Our target is a carboxypeptidase regulatory-like domain-containing protein from Planctomycetaceae, or possibly just one domain of it. The site is a face of beta strands and their neighboring loops, where small hydrophobic side chains lie among aromatic, polar and charged ones.

Here is the target's sequence: MALIAGCGSVDSWTKSLPDTIEAGGYVTLNSVPVEGASVVFAPVDGKYAATGVTNSSGYFELKAFPSKSGAVPGNYKVGVMQTVQFDDSGKAFDPGEDSEHHDAATASVGWKNALPDRYKSPETSGLTASIPDGGTTEIKIELMP

We start from a 63-residue minibinder that meets this site with two helices and the loop between them: MSEKEKEERELIEYLEDMRDMLNENLGPALKNGLADKALIKVYKILIKQFAEEFIEKLEKLAQ

Structure prediction before any mutation:
């Protein structure tokens, strides 16, 4: 049923949400997969950003919208950070690790970025990526200390 | 379950998904004090595009 043969404003039509395509890739630091890293893709020539978080293999899937997977094709600048808790010894604490390295008496004292800070923002990272119209799962985000 | 009730459930799920996406990205930046001007610009884009989708779903429910 067509509720409205719309005399709606031009703005309502120009705000249609775009389709997304499968997009993902891997984050490494010195060739080692980075787990639990937050990635943000800032559009260079488009309107839509995307974000993801890496799994235990360093793989991330991008989402532009909460309701569906994928991102809008285009060119992006990329930011990456890995926020971890640290203990009194300055050692990064990973809640998923075996407790033999971190007992209950070792208190977390704060949060820090476990990656070089230059990578945190798309504008300072020097990292770029392209998402083709057909999508990709092979975006490589290769970080150096 | 009626179509309207299904749409209401989907909208509640959307709010939970939006919360989770923000907690996975903006949350970490705030926790480690690294939310600078450039990074905040990207989060503003993300939040606006989430809001566009959310508003579309709200308008559908109001029909």
């Amino acid at each position: 049923m067509a509720l409205i043969a719309g005399c709606g404003s031009v703005d309502s039509w120009t705000k249609s949400l775009p389709d997304t395509i499968e997009a993902g890739g891997y984050v490494t630091l010195n060739s080692v997969p980075v787990e639990g890293a937050s990635v943000v893709f800032a559009p260079v020539d488009g309107k839509y950003a995307a974000t993801g978080v890496t799994n235990s293999s360093g793989y991330f899937e991008l989402k532009a919208f909460p309701s569906k997977s994928g991102a809008v094709p285009g060119n992006y600048k990329v930011g990456v950070m890995q926020t971890v808790q640290f203990d009194d010894s300055g050692k990064a604490f990973d809640p998923g690790e075996d407790s033999e390295h971190h007992d209950a008496a070792t208190a977390s004292v704060g949060w820090k970025n476990a990656l070089p800070d230059r990578y945190k923002s798309p504008e300072t990272s020097g990292l770029t990526a392209s998402i083709p119209d057909g999508g990709t799962t092979e975006i490589k985000i290769e970080l150096m200390p | 379950m009626s179509e309207k009730e299904k749409e209401e459930r989907e909208l509640i799920e959307y709010l939970e998904d939006m919360r989770d996406m923000l907690n996975e990205n903006l949350g970490p930046a705030l926790k480690n004090g690294l939310a600078d001007k450039a990074l905040i610009k990207v989060y503003k884009i993300l939040i606006k595009q989430f809001a566009e989708e959310f508003i579309e779903k709200l308008e559908k429910l109001a029909q």

Every effect on binding we will discuss is a prediction, made by assessing modelled structures, with nothing measured. Each mutant is built on the best binder so far, which we call the reference, and compared with it. Mutations are always in the binder.

We begin with Asp17 to Thr, Asn32 to His and Phe50 to Trp. On the target, Asp17 touches Pro66, Asn32 hydrogen-bonds to Thr83, and Phe50 rests against Phe65 and Pro66. This mutant is predicted to impair binding. His32 now bonds to target Trp111 and Trp50 to the backbone of target Ala64, but the first helix loses its bonds to target Thr83. We cannot single out one mutation.

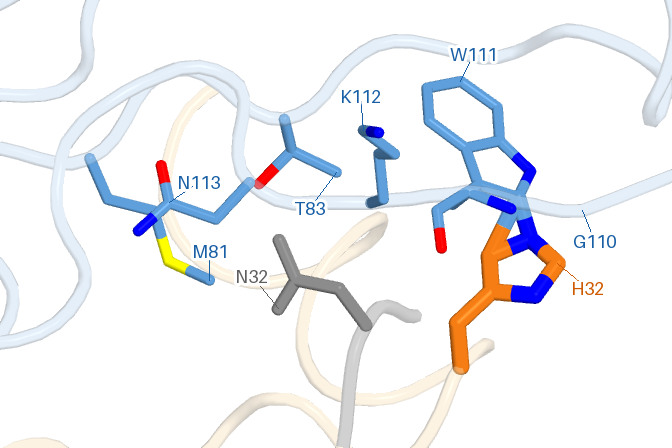
Asn32 to His near target Thr83 and Trp111, with the old side chain gray, the new one orange and target residues blue. Here and below, any dashes link polar atoms that lie close in one sampled model; the text counts only contacts that most of the models share.

Next comes Leu39 to Ile, in the second helix, where the leucine grazes target Val40, Met81 and Lys120 through Pro122. The change is computed to be unfavorable. Isoleucine contacts target Lys120, while binder Pro28 and Asn32 lose their bonds to target Thr83. Branching near the backbone may alter how the helices sit.

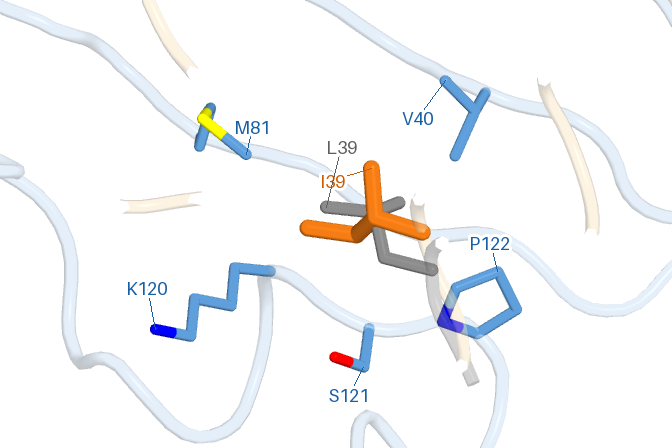
Leu39 to Ile among target Val40, Met81 and Lys120.

Now take Ala38 to Met, Phe50 to Tyr and Glu53 to Leu. Ala38 touches target Glu123, Phe50 meets target Phe65 and Pro66, and Glu53 lies against target Leu17 and Phe65 while hydrogen-bonding to target Ser67. Together they are predicted to impair binding. Neither Tyr50 nor Leu53 keeps contact with target Phe65, and leucine's side chain cannot hydrogen-bond, so both losses plausibly contribute.

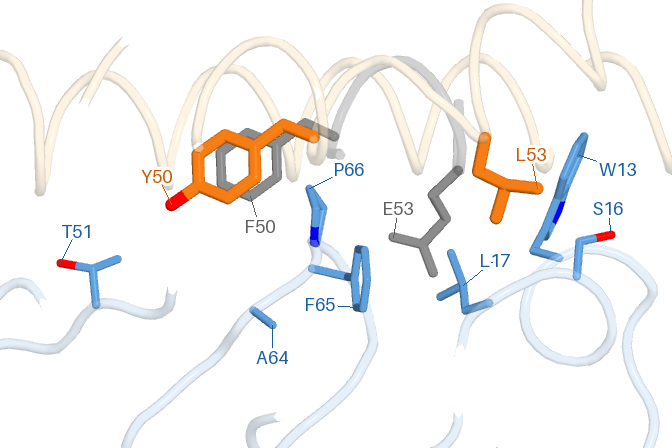
Glu53 to Leu and Phe50 to Tyr beside target Leu17, Phe65 and Pro66.

What about Asn25 to Gly, which removes a first-helix side chain resting on target Thr51? Predicted binding is essentially unchanged. Glycine only brushes target Ser38 and Met81, and bonds to target Thr83 disappear. In this reference, the asparagine seems to contribute little.

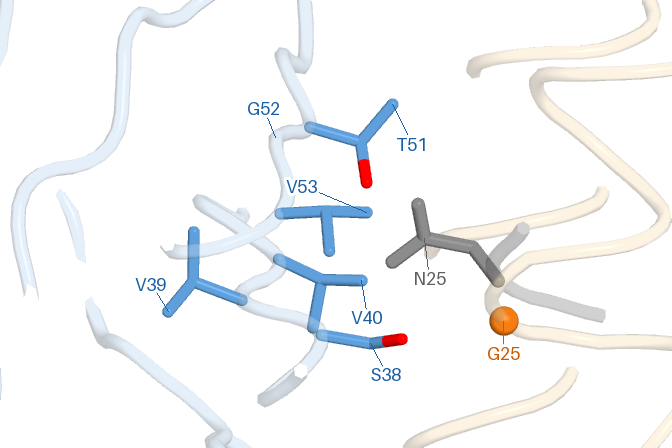
Asn25 to Gly over target Ser38, Thr51 and Val53.

Another mutant combines Asp17 to Gln, Leu34 to Arg and Glu53 to Gln. Asp17 touches target Pro66 and Glu53 bonds to target Ser67. Leu34, in the loop, contacts target Asn113, Asp117 and Lys120, and its backbone bonds to that lysine. The combination is computed to be strongly unfavorable. Arg34 gains a salt bridge to target Asp117, but repulsion from the nearby lysine and the lost hydrogen bonds at positions 34 and 53 probably outweigh it.

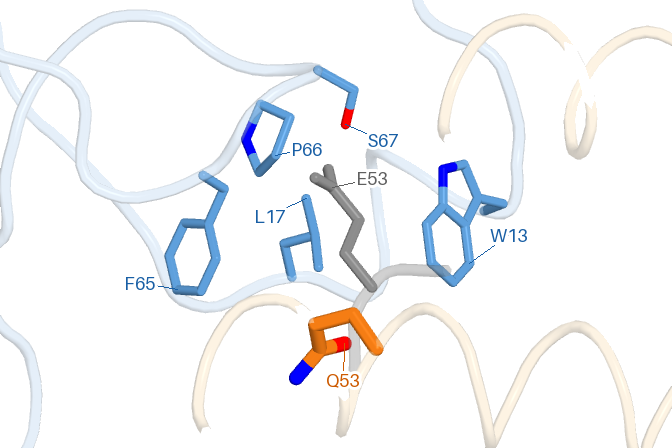
Glu53 to Gln near target Trp13, Leu17, Phe65 and Ser67.

We turn to Met18 to Ala, Phe50 to Trp and Ile55 to Arg. Met18 and Phe50 both touch target Pro66, while Ile55 has no consistent partner. This set is predicted to improve binding, and it becomes the reference. Ala18 and Trp50 keep the proline contact, Trp50 bonds to the backbone of target Ala64, and Arg55 reaches target Trp13. Tryptophan's ring NH, a donor that phenylalanine lacks, may help, though it was also in our first mutant and cannot take sole credit.

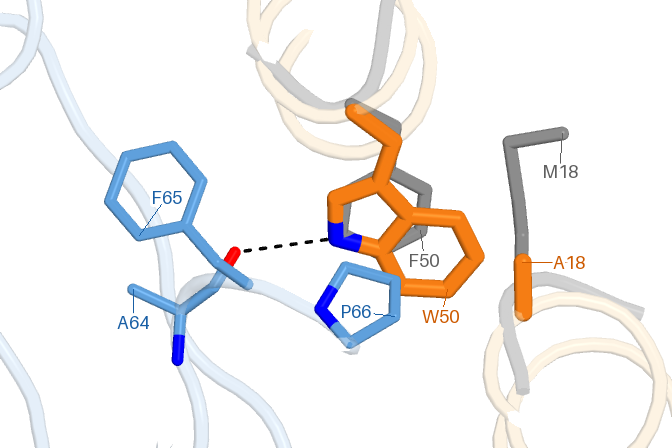
Phe50 to Trp and Met18 to Ala around target Ala64, Phe65 and Pro66.

On this background we have Glu53 to Leu and Arg55 to Lys, replacing partners of target Ser67 and Trp13, respectively. The pair is predicted to impair binding severely. Leu53 touches target Trp13 and Leu17 but gives up the serine bond, and Lys55 finds no lasting contact. Hydrophobic contact at 53 may be a poor substitute for the glutamate's bond.

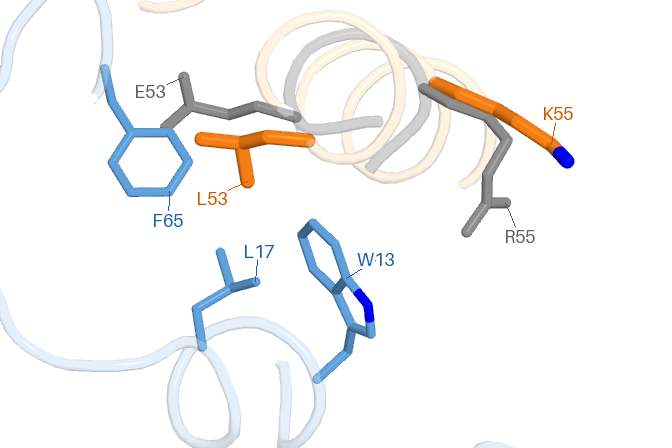
Glu53 to Leu and Arg55 to Lys near target Trp13, Leu17 and Phe65, with the old binder overlaid on the new pose.

Asn25 to Gly returns, now with Ala38 to Ser. In the current reference Asn25 hydrogen-bonds to target Thr51 and, through its backbone, target Ser38, while Ala38 touches target Glu123. The result is computed to be unfavorable. Glycine keeps only the backbone bond, and the new serine bonds to target Ser121 as binder Asp36 lets go of it. Asn25 may now have more to lose, or the serine may be responsible.

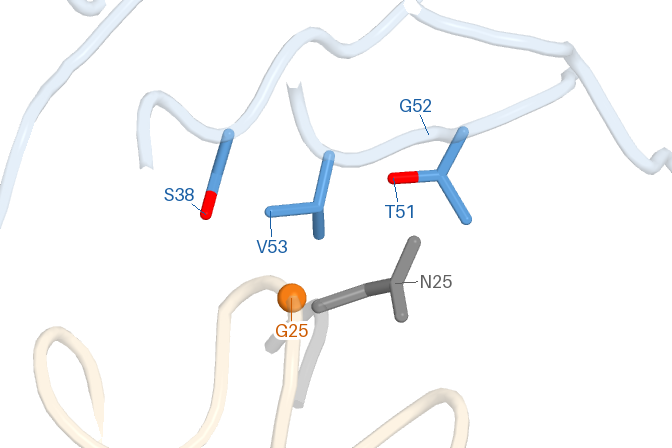
Asn25 to Gly facing target Ser38, Thr51 and Val53.

Consider Leu34 to Ile with Arg55 to Asp. Leu34 now lies against target Met81 and Lys112 and still bonds to target Lys120, while Arg55 touches target Trp13. These mutations are computed to be highly unfavorable. Ile34 scarcely reaches target Lys120, and Asp55 has no stable contact. A beta-branched residue may fit the loop badly, although the charge reversal could also matter.

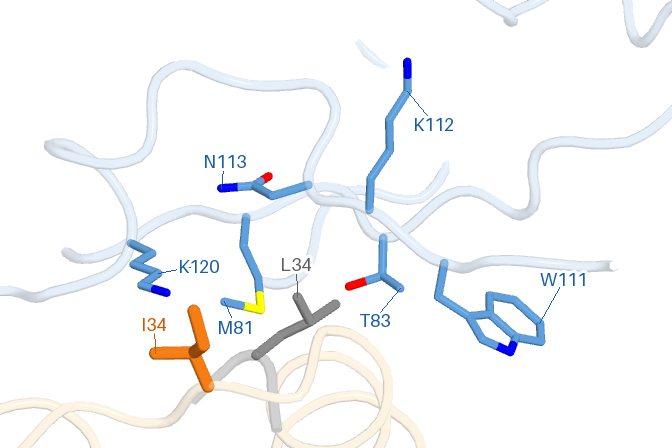
Leu34 to Ile amid target Met81, Lys112 and Lys120.

Then we have Met21 to Phe, Glu24 to Tyr and Asp36 to Leu. On the target, Met21 touches Lys63 and Pro66, Glu24 skims Val53, and Asp36 contacts Lys120 and bonds to Ser121. This mutant is predicted to impair binding greatly. It cannot be placed reliably on the target, so crowding by the rings or loss of the aspartate's bond remains a guess.

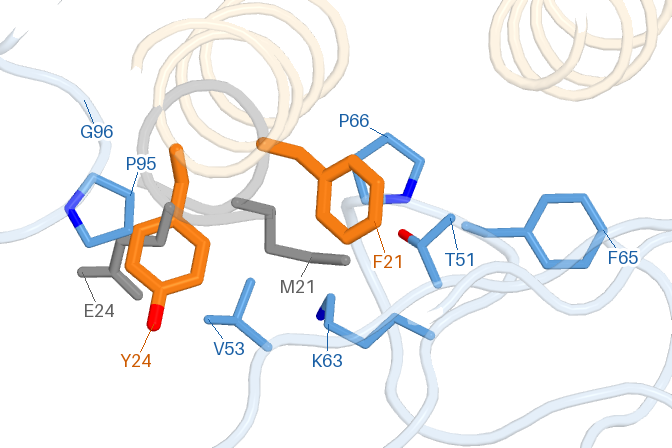
Met21 to Phe and Glu24 to Tyr with target Val53, Lys63 and Pro66.

Asp36 to Thr and Glu53 to Ser replace the acids that hydrogen-bond to target Ser121 and Ser67. The exchange is computed to be very unfavorable. Thr36 still touches target Lys120 and Ser53 touches target Phe65, but both bonds are gone. Small hydroxyl side chains apparently lack the charge or reach needed at one or both positions.

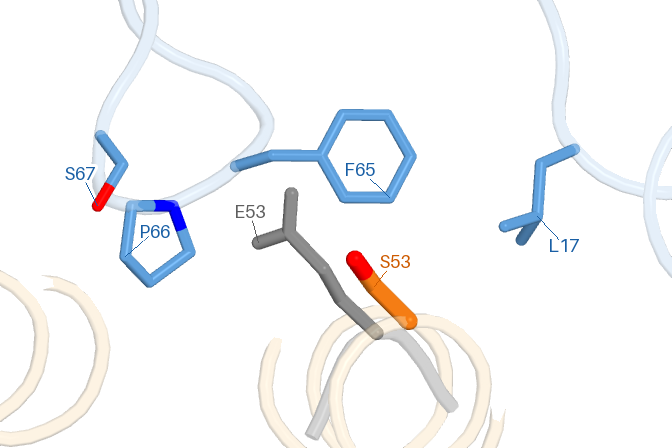
Glu53 to Ser beside target Leu17, Phe65 and Ser67.

Next are Ala38 to Pro, Gln49 to Val and Arg55 to Lys. Ala38 and Arg55 touch target Glu123 and Trp13, while Gln49 hydrogen-bonds to the target backbone at Ala49 and Ala64. The trio is predicted to impair binding sharply. Pro38 keeps its contact and Lys55 does not. Val49 touches target Tyr48 and Phe65 but cannot make the amide's bonds, which is likely part of the cost.

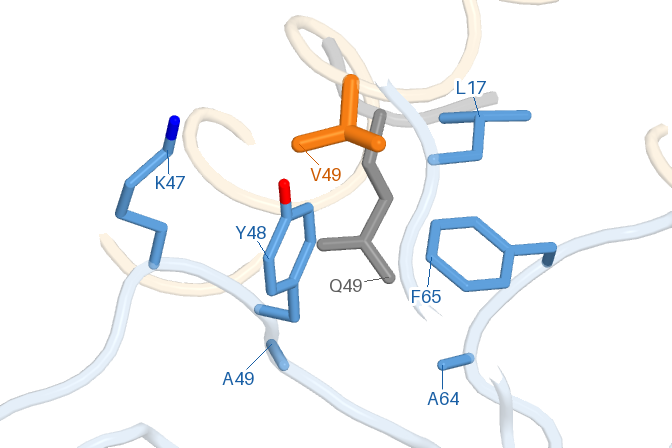
Gln49 to Val among target Tyr48, Ala49, Ala64 and Phe65.

Now we see Asn32 to His alone, where the asparagine touches only target Trp111. It is computed to be favorable, and His32 joins the reference. The partner stays the same, so the contacts offer no clear explanation, though a ring may lie better against tryptophan. Our first mutant's setback therefore probably came from Thr17 or the different background.

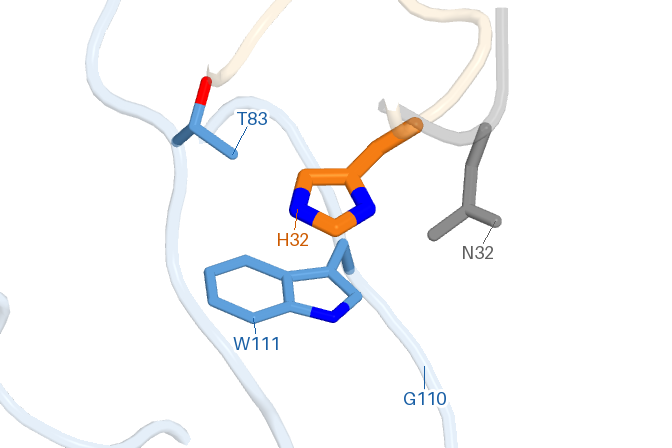
Asn32 to His next to target Thr83, Gly110 and Trp111.

In the first helix, take Tyr14 to Phe and Glu24 to Lys. Tyr14 contacts target Pro66 and Ser67, and Glu24 just reaches target Val53. The pair is predicted to improve binding, so both carry forward. Phe14 keeps the proline, Lys24 remains peripheral, and binder Glu53 gains a bond to the backbone of target Ser67. Removing the hydroxyl may make room for that bond, but the charge change could contribute too.

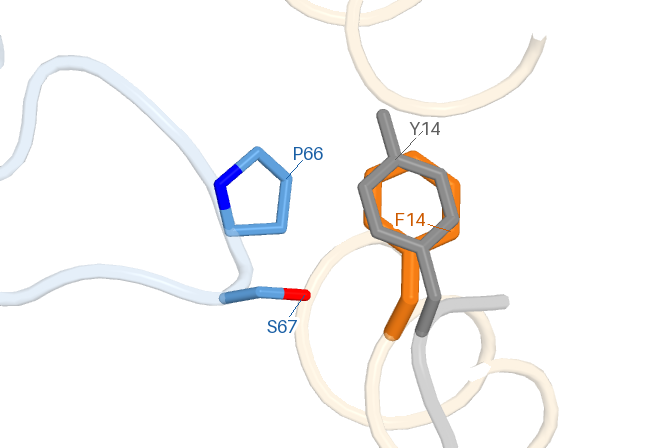
Tyr14 to Phe beside target Pro66 and Ser67.

In the second helix we have Leu39 to Ala, Leu46 to Met and Gln49 to Pro. Leu39 touches target Val40 and Lys120, Leu46 covers target Ala49 through Thr51, and Gln49 bonds to the target backbone. This set is computed to be strongly unfavorable. The binder shifts, Ala39 loses contact, Met46 keeps target Ala49 and Thr51, and Pro49 touches only target Tyr48. Proline removes the amide's bonds and probably distorts the helix.

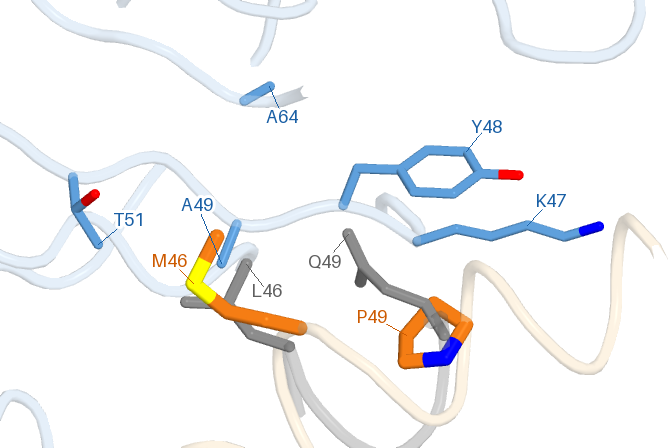
Gln49 to Pro and Leu46 to Met near target Tyr48, Ala49 and Thr51, with the old binder overlaid on the new pose.

Take Asn25 to Ser, His32 to Leu and Leu46 to Val. Asn25 bonds to target Ser38 and Thr51, His32 meets target Trp111, and Leu46 covers target Ala49 through Thr51. The mutant is predicted to impair binding by a wide margin. Leu32 contacts target Trp111 through Asn113, but Ser25 and Val46 hardly reach the strands, suggesting that shorter side chains leave the center underfilled.

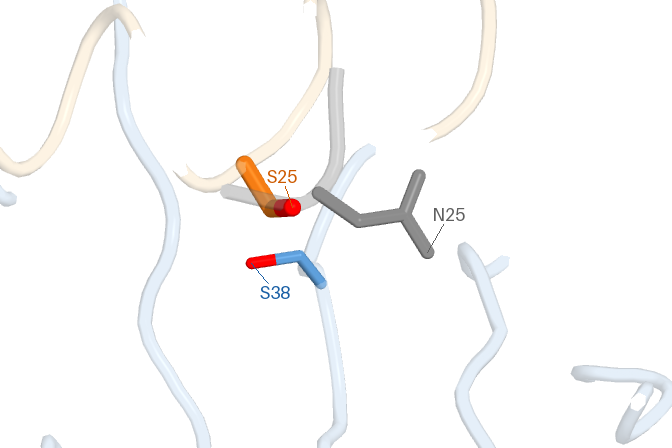
Asn25 to Ser near target Ser38, with the old binder overlaid on the new pose.

Our best design therefore carries Tyr14 to Phe, Met18 to Ala, Glu24 to Lys, Asn32 to His, Phe50 to Trp and Ile55 to Arg, and is predicted to bind far better than the starting one.

Its sequence is: MSEKEKEERELIEFLEDARDMLNKNLGPALKHGLADKALIKVYKILIKQWAEEFREKLEKLAQ

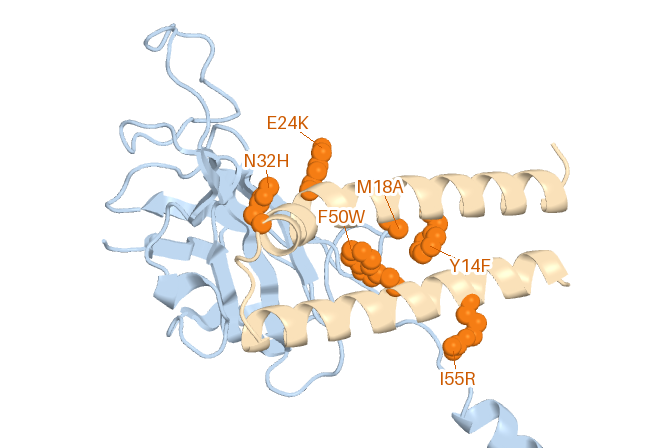
The final complex, with the target pale blue, the binder pale orange and side chains that differ from the start as orange spheres.

So what does this target want? The predictions favor a hydrophobic center, with binder Leu39, Val42 and Leu46 over the strands and Asn25 bonding alongside. Around target Pro66 they favor binder Phe14, Ala18, Met21 and Trp50, and against target Trp111 they favor His32, the only gain traced to a single mutation. They also favor polar groups with the reach to bond: the Gln49 amide and Trp50 ring NH to the target backbone, and the Asp36 and Glu53 carboxylates to target serines. In the binder's loop, they favor Leu34 with its backbone bond to target Lys120.

They disfavor isoleucine at binder position 39 and, judging from combined mutations, arginine or isoleucine at 34, valine at 46, valine or proline at 49, and giving up the acid at 36 or 53.